Editing a nanobody against a DUF6915 family protein

The target is a DUF6915 family protein from Alphaproteobacteria.

Target sequence: MAHCYYHAVSSARKWGGDPVEYQHLHDWFDESKMLLADFRHRALRHHAEGIWKLQQNFGTTLLLSTGRIVPVRLIGEQHVLEDLGRIPSFADWALRIQPERWMAPPSRIREVEVA

Starting nanobody, numbered straight along the chain like the target: QVQLVETGGGSVQAGDSLTLSCAASERISSFYEMGWYRQVPGKEREPVAALYVKYDHANYADSVEGRFTISRDNAKNTMYLRMSSLKPEDTAVYYCAAKRRSRGDGPETYWGQGTQVTVSS

Predicted structure:
């Protein structure tokens, strides 16, 4: 995808190797486009906790064909910084959502009903 | 569990060609990377070729660039390594490998049992 390839080229400029070696990491951030087709899809993964999850999925290091070892955290930070200009937390995204009644389970209401 | 089975190894003369096969128990598209590694006794396993599956892109070690070609047959769940202009230095046990992301604990990496390639002068 053209957008994800731009990030991979940027990674290769920073740390060497072939852009394709980075591509699976960058693709992962944008998978949420399948759920929401506008920039708000980034709320799912473009944050510090998303960068942590990237490492859980792909490991903490990337070994390039050049023999260089690149921390996956740095690649994740690069992606988020390039898209947003900052690295928010998950909370920074989530606090823009108003709490709603449906977010709480109805089981509490059912228990009181008997009384 | 994912299984990878290498076949096609053997003994050949310098200058000959040989094609290795790696049959996977799952679709190749389920992996983000597949590849070939080789190991000479007493040395660490070294990368030979890598296939970045989604983009159908291959990288090769400098020592094999221009001589080896990675390819695949999705219908057979099989990756290939065509080795041309073989040299005695290519003598090793060749392993295929596949990497899949996980939902925790880092990537899932699967290895075959290896196939011997011997190149005589």
């Amino acid at each position: 995808m053209a957008h994800c390839y731009y990030h991979a080229v940027s990674s290769a400029r920073k740390w060497g190797g072939d852009p394709v070696e980075y591509q699976h990491l960058h693709d992962w951030f944008d998978e949420s486009k399948m759920l929401l087709a506008d920039f708000r899809h980034r709320a799912l993964r473009h944050h510090a906790e998303g960068i942590w999850k990237l490492q859980q999925n792909f490991g903490t290091t990337l070994l390039l064909s050049t023999g260089r070892i690149v921390p996956v955290r740095l690649i994740g930070e690069q992606h988020v910084l390039e898209d947003l200009g900052r690295i928010p937390s998950f909370a920074d995204w989530a606090l823009r959502i108003q709490p709603e009644r449906w977010m709480a389970p109805p089981s509490r209401i059912r228990e009181v009903e008997v009384a | 569990q994912v299984q990878l089975v290498e076949t096609g190894g053997g003994s050949v003369q310098a200058g000959d060609s040989l094609t290795l096969s790696c049959a996977a128990s799952e679709r190749i598209s389920s992996f983000y990377e597949m590849g070939w590694y080789r190991q000479v006794p007493g040395k660490e396993r070294e990368p030979v070729a890598a296939l970045y599956v989604k983009y159908d892109h291959a990288n090769y070690a400098d020592s094999v660039e221009g001589r080896f070609t990675i390819s695949r047959d999705n219908a057979k769940n099989t990756m290939y390594l065509r080795m041309s202009s073989l040299k005695p230095e290519d003598t090793a046990v060749y392993y295929c490998a596949a990497k899949r992301r996980s939902r925790g604990d880092g990537p899932e990496t699967y290895w075959g049992q290896g196939t011997q390639v011997t190149v005589s002068s």

The structures and binding outcomes described here are all computed; plausible as they may be, none has been measured.

Q: The first mutant carries S102G. Ser102 sits in the nanobody's CDR3, where its side chain hydrogen-bonds to the backbone of the target's Gln56 and its backbone pairs with that of Asn57. Does S102G reduce the binder's affinity for the target?

A: No, it is predicted to raise it, and the edit is carried forward. Gly102 keeps the backbone bond with Asn57, and nearby Gly104 gains one with Gln56. Elsewhere, His57 loses its hydrogen bond to Asp18 and Arg101 its packing on Trp28. Perhaps the more flexible glycine lets the loop settle better along the target's backbone.

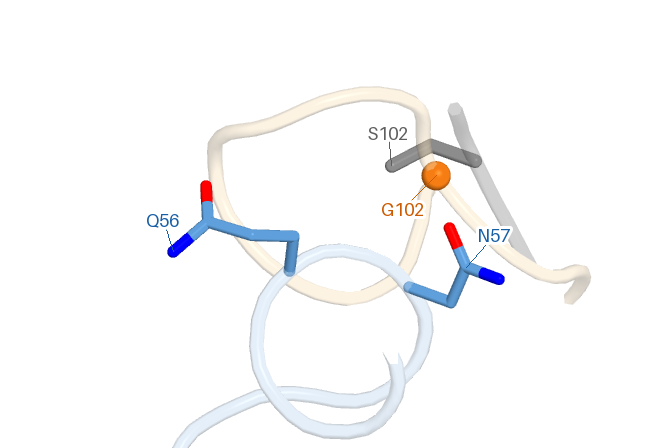
S102G beside the target's Gln56 and Asn57, with the old side chain in gray, the new one in orange and the target's residues in blue. Dashes in these pictures mark polar contacts in a single prediction; the text goes by what most predictions agree on, which may be fewer bonds.

Q: Next comes G106N, further along CDR3. Gly106 has no side chain; its backbone hydrogen-bonds with the backbone of the target's Gln56. How does G106N look for binding?

A: Poor; predicted binding deteriorates sharply, and the edit is dropped. The model no longer places the nanobody with confidence, so Asn106 has no contacts worth reading. A likely reason is that asparagine brings bulk to a spot where the backbone itself lies against the target.

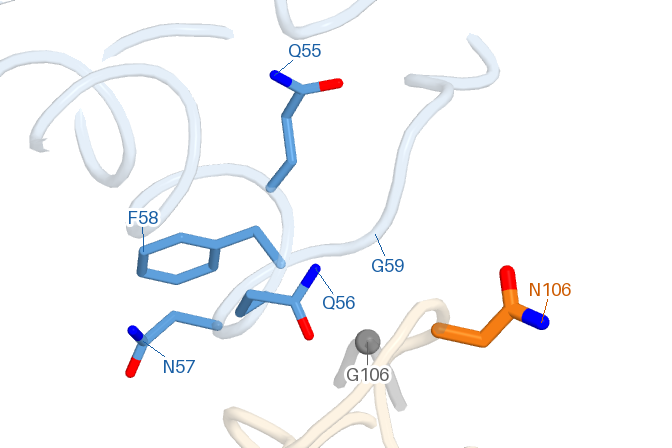
G106N near the target's Gln55, Gln56, Asn57, Phe58 and Gly59.

Q: This mutant pairs Y55Q in CDR2 with P107I in CDR3. Tyr55 packs on the target's Val20 and Gln23 and hydrogen-bonds to Asp27, while Pro107 packs on Phe58. Could the pair weaken the interaction with the target?

A: Yes, it likely weakens it, and by a large margin. No reliable placement emerges, and the best design so far stands. Glutamine lacks tyrosine's aromatic ring, which may matter, but the two edits came together and the blame can't be divided.

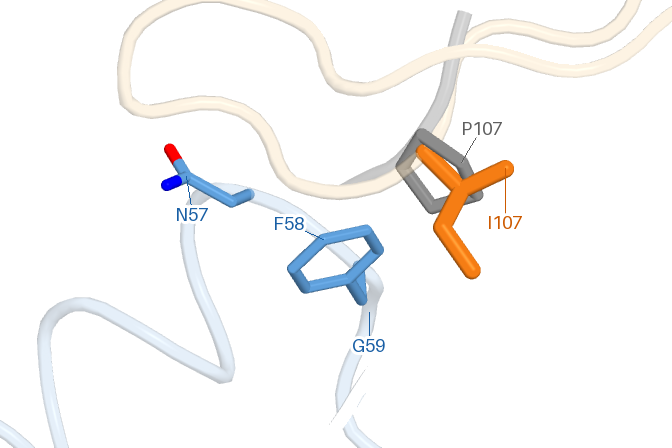
P107I, laid onto the earlier design's pose, near the target's Asn57, Phe58 and Gly59.

Q: G106A returns to the CDR3 glycine whose backbone bonds with that of the target's Gln56. Alanine adds only a methyl group. Characterise the binding outcome of G106A.

A: Badly impaired binding, by prediction, so Gly106 stays. The modelled complex is again too uncertain to yield contacts. With so small an addition, the trouble may be less about size than about losing glycine's unusual backbone freedom.

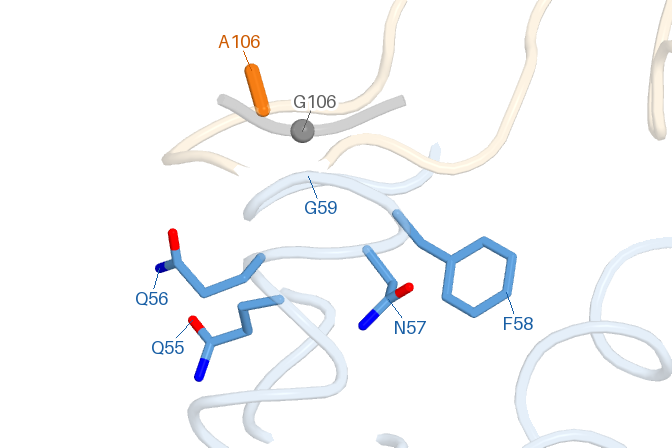
G106A near the target's Gln55, Gln56, Asn57, Phe58 and Gly59.

Q: G102N puts a polar side chain on Gly102, the CDR3 residue whose backbone pairs with that of the target's Asn57. Does G102N reduce the binder's affinity for the target?

A: Yes, it is predicted to reduce it greatly, and Gly102 is kept. The model finds no trustworthy arrangement for Asn102. Asparagine is bulkier than either glycine or the original serine, so crowding against the target is a reasonable guess.

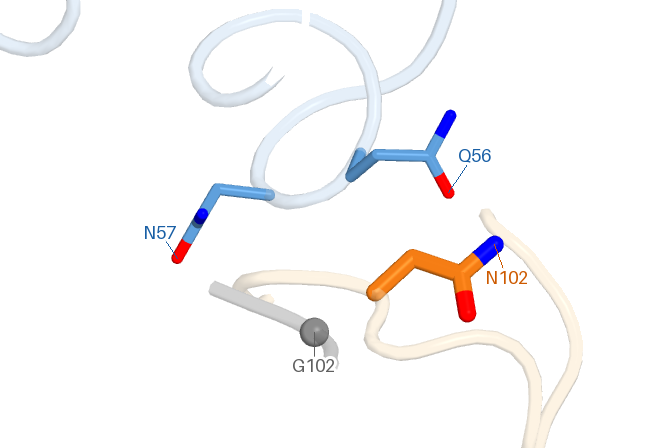
G102N beside the target's Gln56 and Asn57.

Q: D105E lengthens an acidic side chain in CDR3 without changing its charge. Asp105 makes only marginal contact with the target's Gln56. How does D105E look for binding?

A: Unremarkable, with predicted binding about the same. Glu105 is as marginal to Gln56 as Asp105 was, though His57 regains a hydrogen bond to Asp18. A side chain this peripheral probably has little to gain or lose from extra length. The edit is not carried forward.

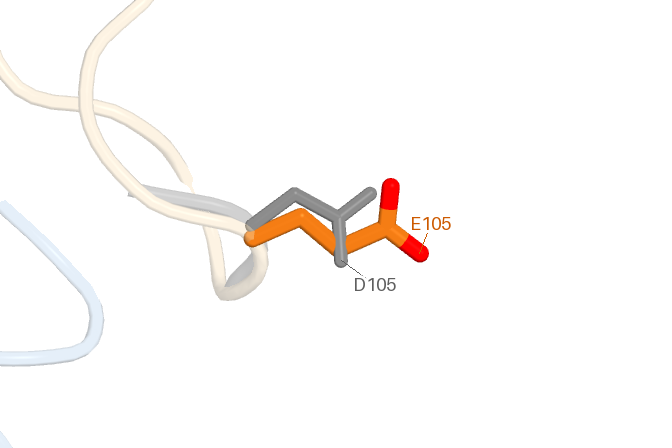
D105E, with no target residue close enough to be drawn.

Q: G106Y places a large aromatic side chain at Gly106, whose backbone bonds with that of the target's Gln56 in CDR3's stretch of the interface. Could G106Y weaken the interaction with the target?

A: Yes, it likely weakens it severely. The model offers no dependable position for Tyr106, and the best design so far is unchanged. Phe58 is nearby and could in principle welcome a ring, but the bulk probably costs more than any such contact returns.

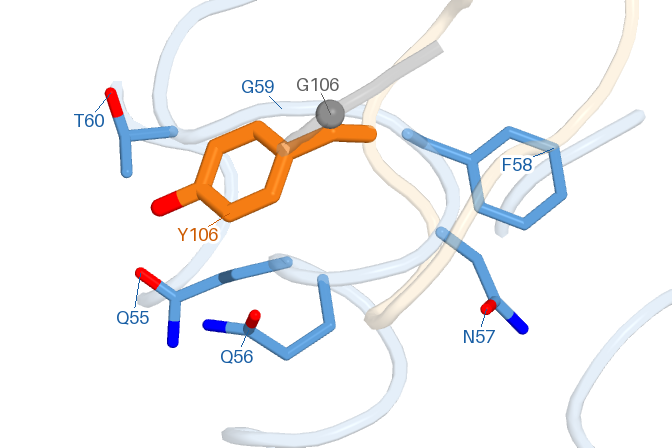
G106Y, laid onto the earlier design's pose, near the target's Gln55, Gln56, Asn57, Phe58, Gly59 and Thr60.

Q: Y52L moves to CDR2, where Tyr52 packs on the target's Val20 and Glu21. Leucine is greasy like the ring but neither aromatic nor polar. Characterise the binding outcome of Y52L.

A: Strongly impaired binding, as predicted, and Tyr52 remains. Leu52 is left without a confident placement. Leucine might suit Val20, but it has nothing polar to offer beside the charged Glu21, which may be part of the problem.

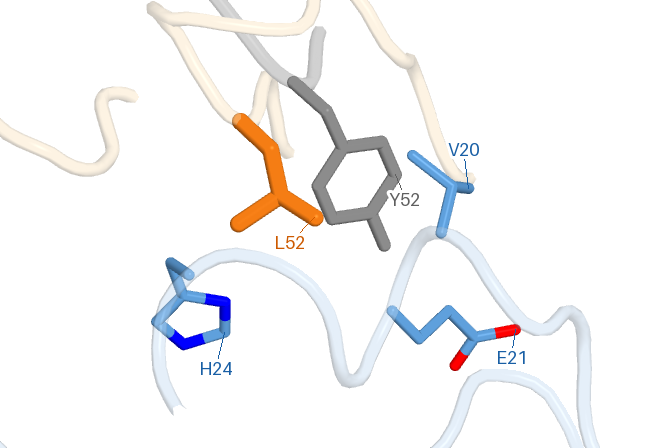
Y52L near the target's Val20, Glu21 and His24.

Q: G106F gives Gly106 a ring without tyrosine's hydroxyl. As before, the glycine's contact is a backbone hydrogen bond with the target's Gln56. Does G106F reduce the binder's affinity for the target?

A: Yes, it is predicted to reduce it by a wide margin, and the edit is discarded. No firm pose is found for Phe106. As with tyrosine, the size of the side chain is the likely obstacle, with or without the hydroxyl.

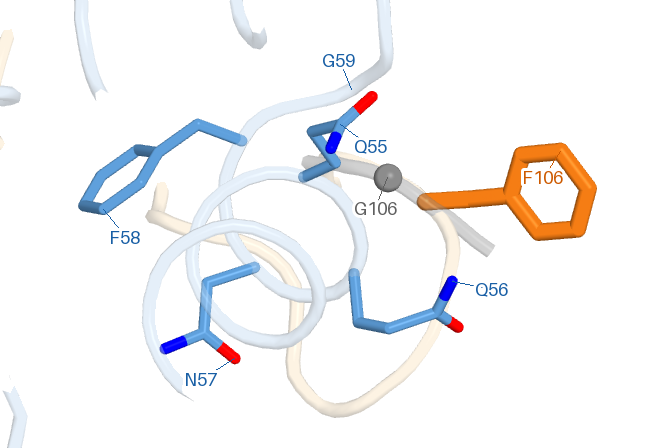
G106F, laid onto the earlier design's pose, near the target's Gln55, Gln56, Asn57, Phe58 and Gly59.

Q: G106S tries a small, polar side chain in place of Gly106, which bonds through its backbone with the target's Gln56. How does G106S look for binding?

A: Poor; binding is expected to deteriorate heavily, and glycine is retained. The model cannot settle how Ser106 would sit. Serine's polarity brings no visible rescue, which fits the idea that this position needs glycine's freedom of backbone shape.

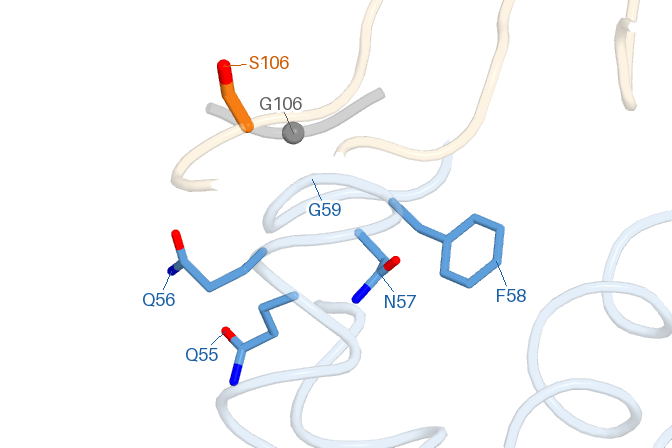
G106S near the target's Gln55, Gln56, Asn57, Phe58 and Gly59.

Q: Y32K changes CDR1, where Tyr32 packs on the target's His24 and Phe58. Lysine swaps an aromatic ring for a flexible, positively charged chain. Could Y32K weaken the interaction with the target?

A: Yes, it likely weakens it considerably, and Tyr32 stays. The prediction gives Lys32 no settled place. Lysine has neither the ring nor the hydroxyl of tyrosine, and its charge is a doubtful match for the greasy Phe58.

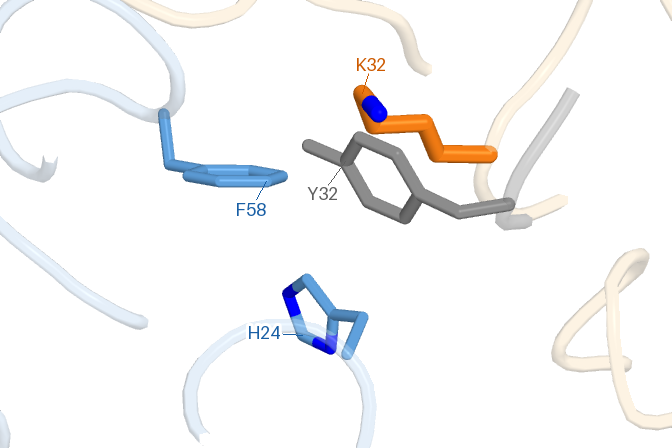
Y32K beside the target's His24 and Phe58.

Q: Y32F and Y52S come together. Tyr32 packs on the target's His24 and Phe58, and Tyr52 on Val20 and Glu21. Characterise the binding outcome of the pair.

A: Much impaired binding, according to the model, so neither edit is kept. Phe32 still packs on His24 and Phe58, but Ser52 only grazes Val20. His57 now packs on Asp18 and Asn59 on Glu21. Serine's small size probably explains the thinner contact at position 52, though this mutant alone can't say which edit does the harm.

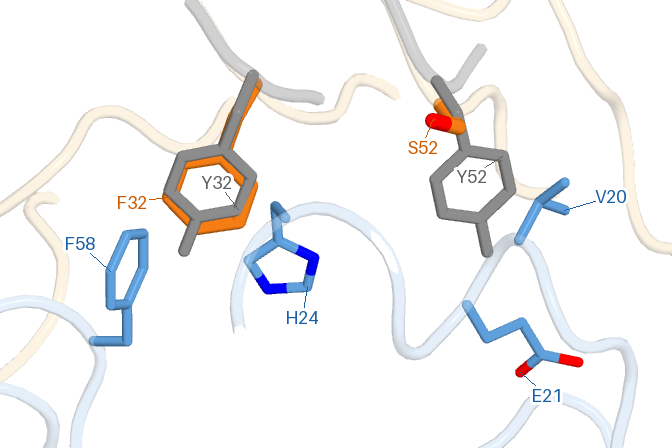
Y32F and Y52S near the target's Val20, Glu21, His24 and Phe58.

Q: G102P puts a rigid ring at Gly102, whose backbone pairs with that of the target's Asn57. Does G102P reduce the binder's affinity for the target?

A: Yes, it is predicted to reduce it drastically, and Gly102 is kept. Pro102 gets no confident placement. Proline is the stiffest replacement for the most flexible residue, and it limits backbone hydrogen bonding, so it probably suits this spot badly.

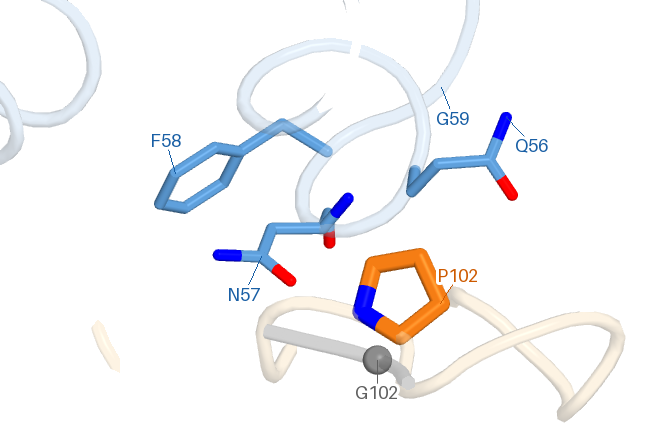
G102P, laid onto the earlier design's pose, near the target's Gln56, Asn57, Phe58 and Gly59.

Q: Y32F now stands alone, removing just the hydroxyl from the CDR1 tyrosine that packs on the target's His24 and Phe58. How does Y32F look for binding?

A: Poor; predicted binding falls far below that of the best design so far, which stays. Yet Phe32 keeps both contacts, while His57 packs on Asp18 and Asn59 on Ser65. The listed contacts don't explain the drop. The missing hydroxyl is the only chemical change, so it may matter in a way they don't show.

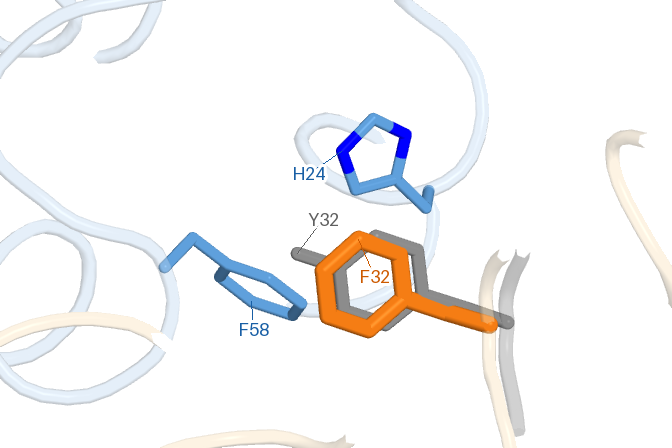
Y32F beside the target's His24 and Phe58.

Q: N59T in CDR2 is joined by P107A in CDR3. Asn59 lies at the edge of contact with the target's Asp18, Val20 and Glu21, and Pro107 packs on Phe58. Could the pair weaken the interaction with the target?

A: Unlikely; it should strengthen it, and both edits are carried forward. Thr59 packs on Asp18 and Glu21. Ala107 still packs on Phe58 and adds a backbone bond with Asn57, perhaps because alanine's backbone is less restricted than proline's. Pro47 also packs on Leu63, and His57 hydrogen-bonds to Asp18. The gain belongs to the pair, not to either edit alone.

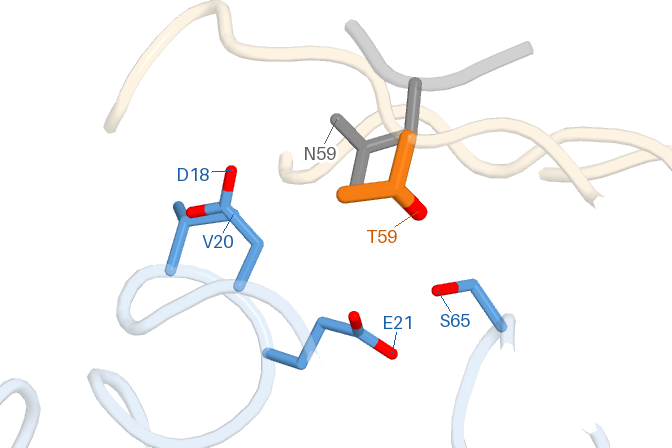
N59T near the target's Asp18, Val20, Glu21 and Ser65.

Q: G102K sets a long, charged side chain on Gly102, which still pairs through its backbone with the target's Asn57. Characterise the binding outcome of G102K.

A: Severely impaired binding is the prediction, and the edit is left out. Lys102 has no reliable modelled position. Its length and charge are probably hard to accommodate where glycine lets the two backbones meet.

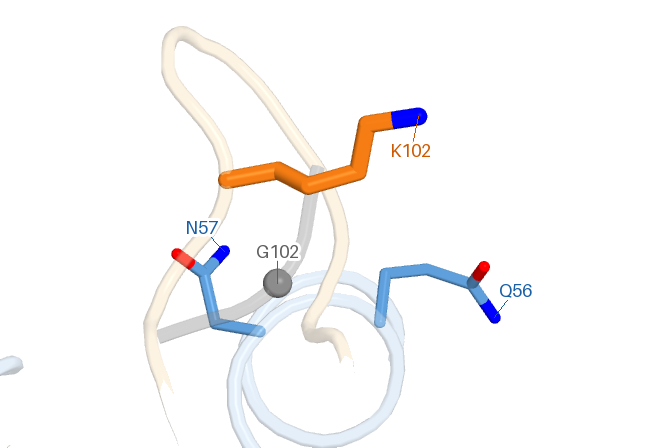
G102K beside the target's Gln56 and Asn57.

Q: Y32N replaces the CDR1 tyrosine, which packs on the target's His24 and Phe58, with a smaller polar residue. Does Y32N reduce the binder's affinity for the target?

A: Yes, it is predicted to reduce it markedly, and Tyr32 remains. The model is unsure where Asn32 would go. Asparagine is polar but has no aromatic ring to lay against Phe58, a plausible reason for the loss.

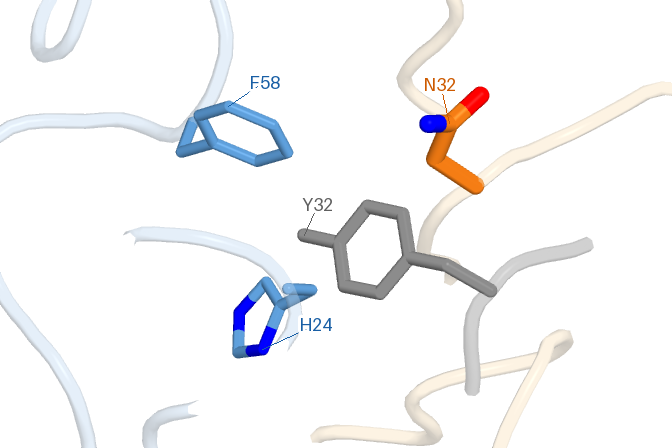
Y32N beside the target's His24 and Phe58.

Q: Y52H exchanges one aromatic ring in CDR2 for a smaller, more polar one. Tyr52 packs on the target's Val20 and Glu21. How does Y52H look for binding?

A: Promising: predicted binding improves, and His52 joins the best design so far. It packs on the same Val20 and Glu21, although His57 loses its hydrogen bond to Asp18. Histidine may suit this mixed site because it keeps an aromatic face while being more at home beside an acidic residue.

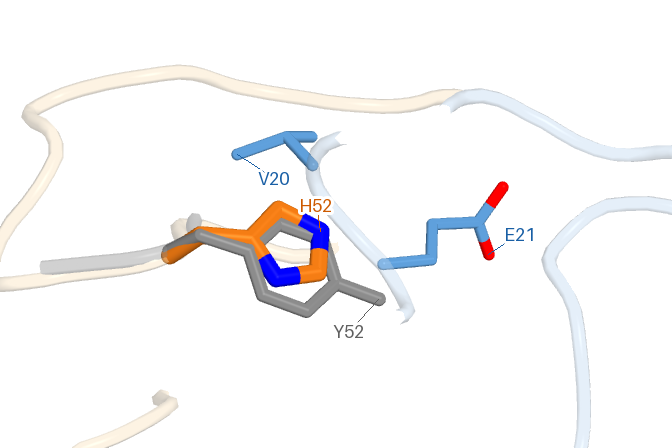
Y52H beside the target's Val20 and Glu21.

Q: R101N and G104Y both alter CDR3. Arg101 forms a salt bridge with the target's Glu31 and packs on Asn57 and Phe58, though it lies close to the like-charged Arg45. Gly104 bonds backbone to backbone with Gln56. Could the pair weaken the interaction with the target?

A: Yes, it likely weakens it a great deal, and neither edit is kept. No confident pose comes out for either new residue. Asparagine carries no charge to pair with Glu31, and tyrosine adds bulk at a glycine, but the two effects can't be separated here.

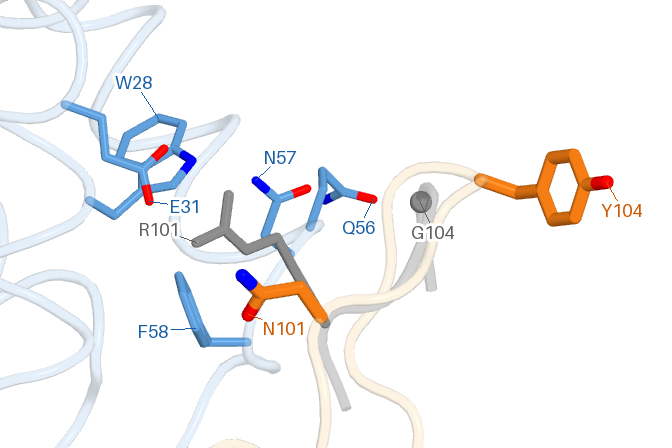
R101N and G104Y near the target's Trp28, Glu31, Gln56, Asn57 and Phe58.

The overall best is therefore the mutant that added Y52H, which also carries S102G, N59T and P107A. It is predicted to bind far better than the starting nanobody.

Final nanobody: QVQLVETGGGSVQAGDSLTLSCAASERISSFYEMGWYRQVPGKEREPVAALHVKYDHATYADSVEGRFTISRDNAKNTMYLRMSSLKPEDTAVYYCAAKRRGRGDGAETYWGQGTQVTVSS

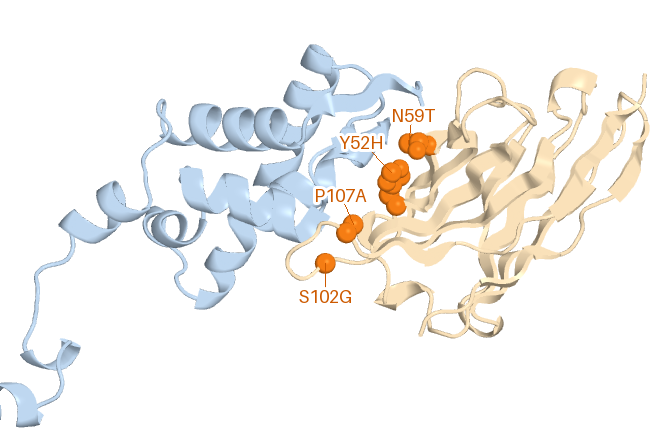
The whole final complex, with the target in pale blue, the nanobody in pale orange and the side chains that differ from the start as orange spheres.

What does this target want from a binder? The predictions favor a CDR3 that runs its backbone along Gln56 and Asn57, with glycine at 102 and 106. At 106, every replacement tried does far worse, even alanine. At 102, serine is workable but glycine is better, and asparagine, lysine and proline all fare badly. In CDR1, they favor keeping Tyr32 against His24 and Phe58: phenylalanine, asparagine and lysine each cost a great deal, so a ring alone is not enough.

In CDR2, position 52 favors an aromatic residue with some polarity against Val20 and Glu21. Histidine looks better than tyrosine, and leucine much worse; serine also did badly, but only alongside Y32F. Threonine at 59 and alanine at 107 are favored as a pair. Tyr55, near Gln23 and Asp27, and Arg101, facing Glu31, look worth keeping, though each was changed only together with another residue. Lys54 forms a salt bridge with Asp27 and was never tested. Position 105 seems indifferent to a longer acid. Above all, the predictions advise against adding side chains to the CDR3 glycines that meet the target through their backbone.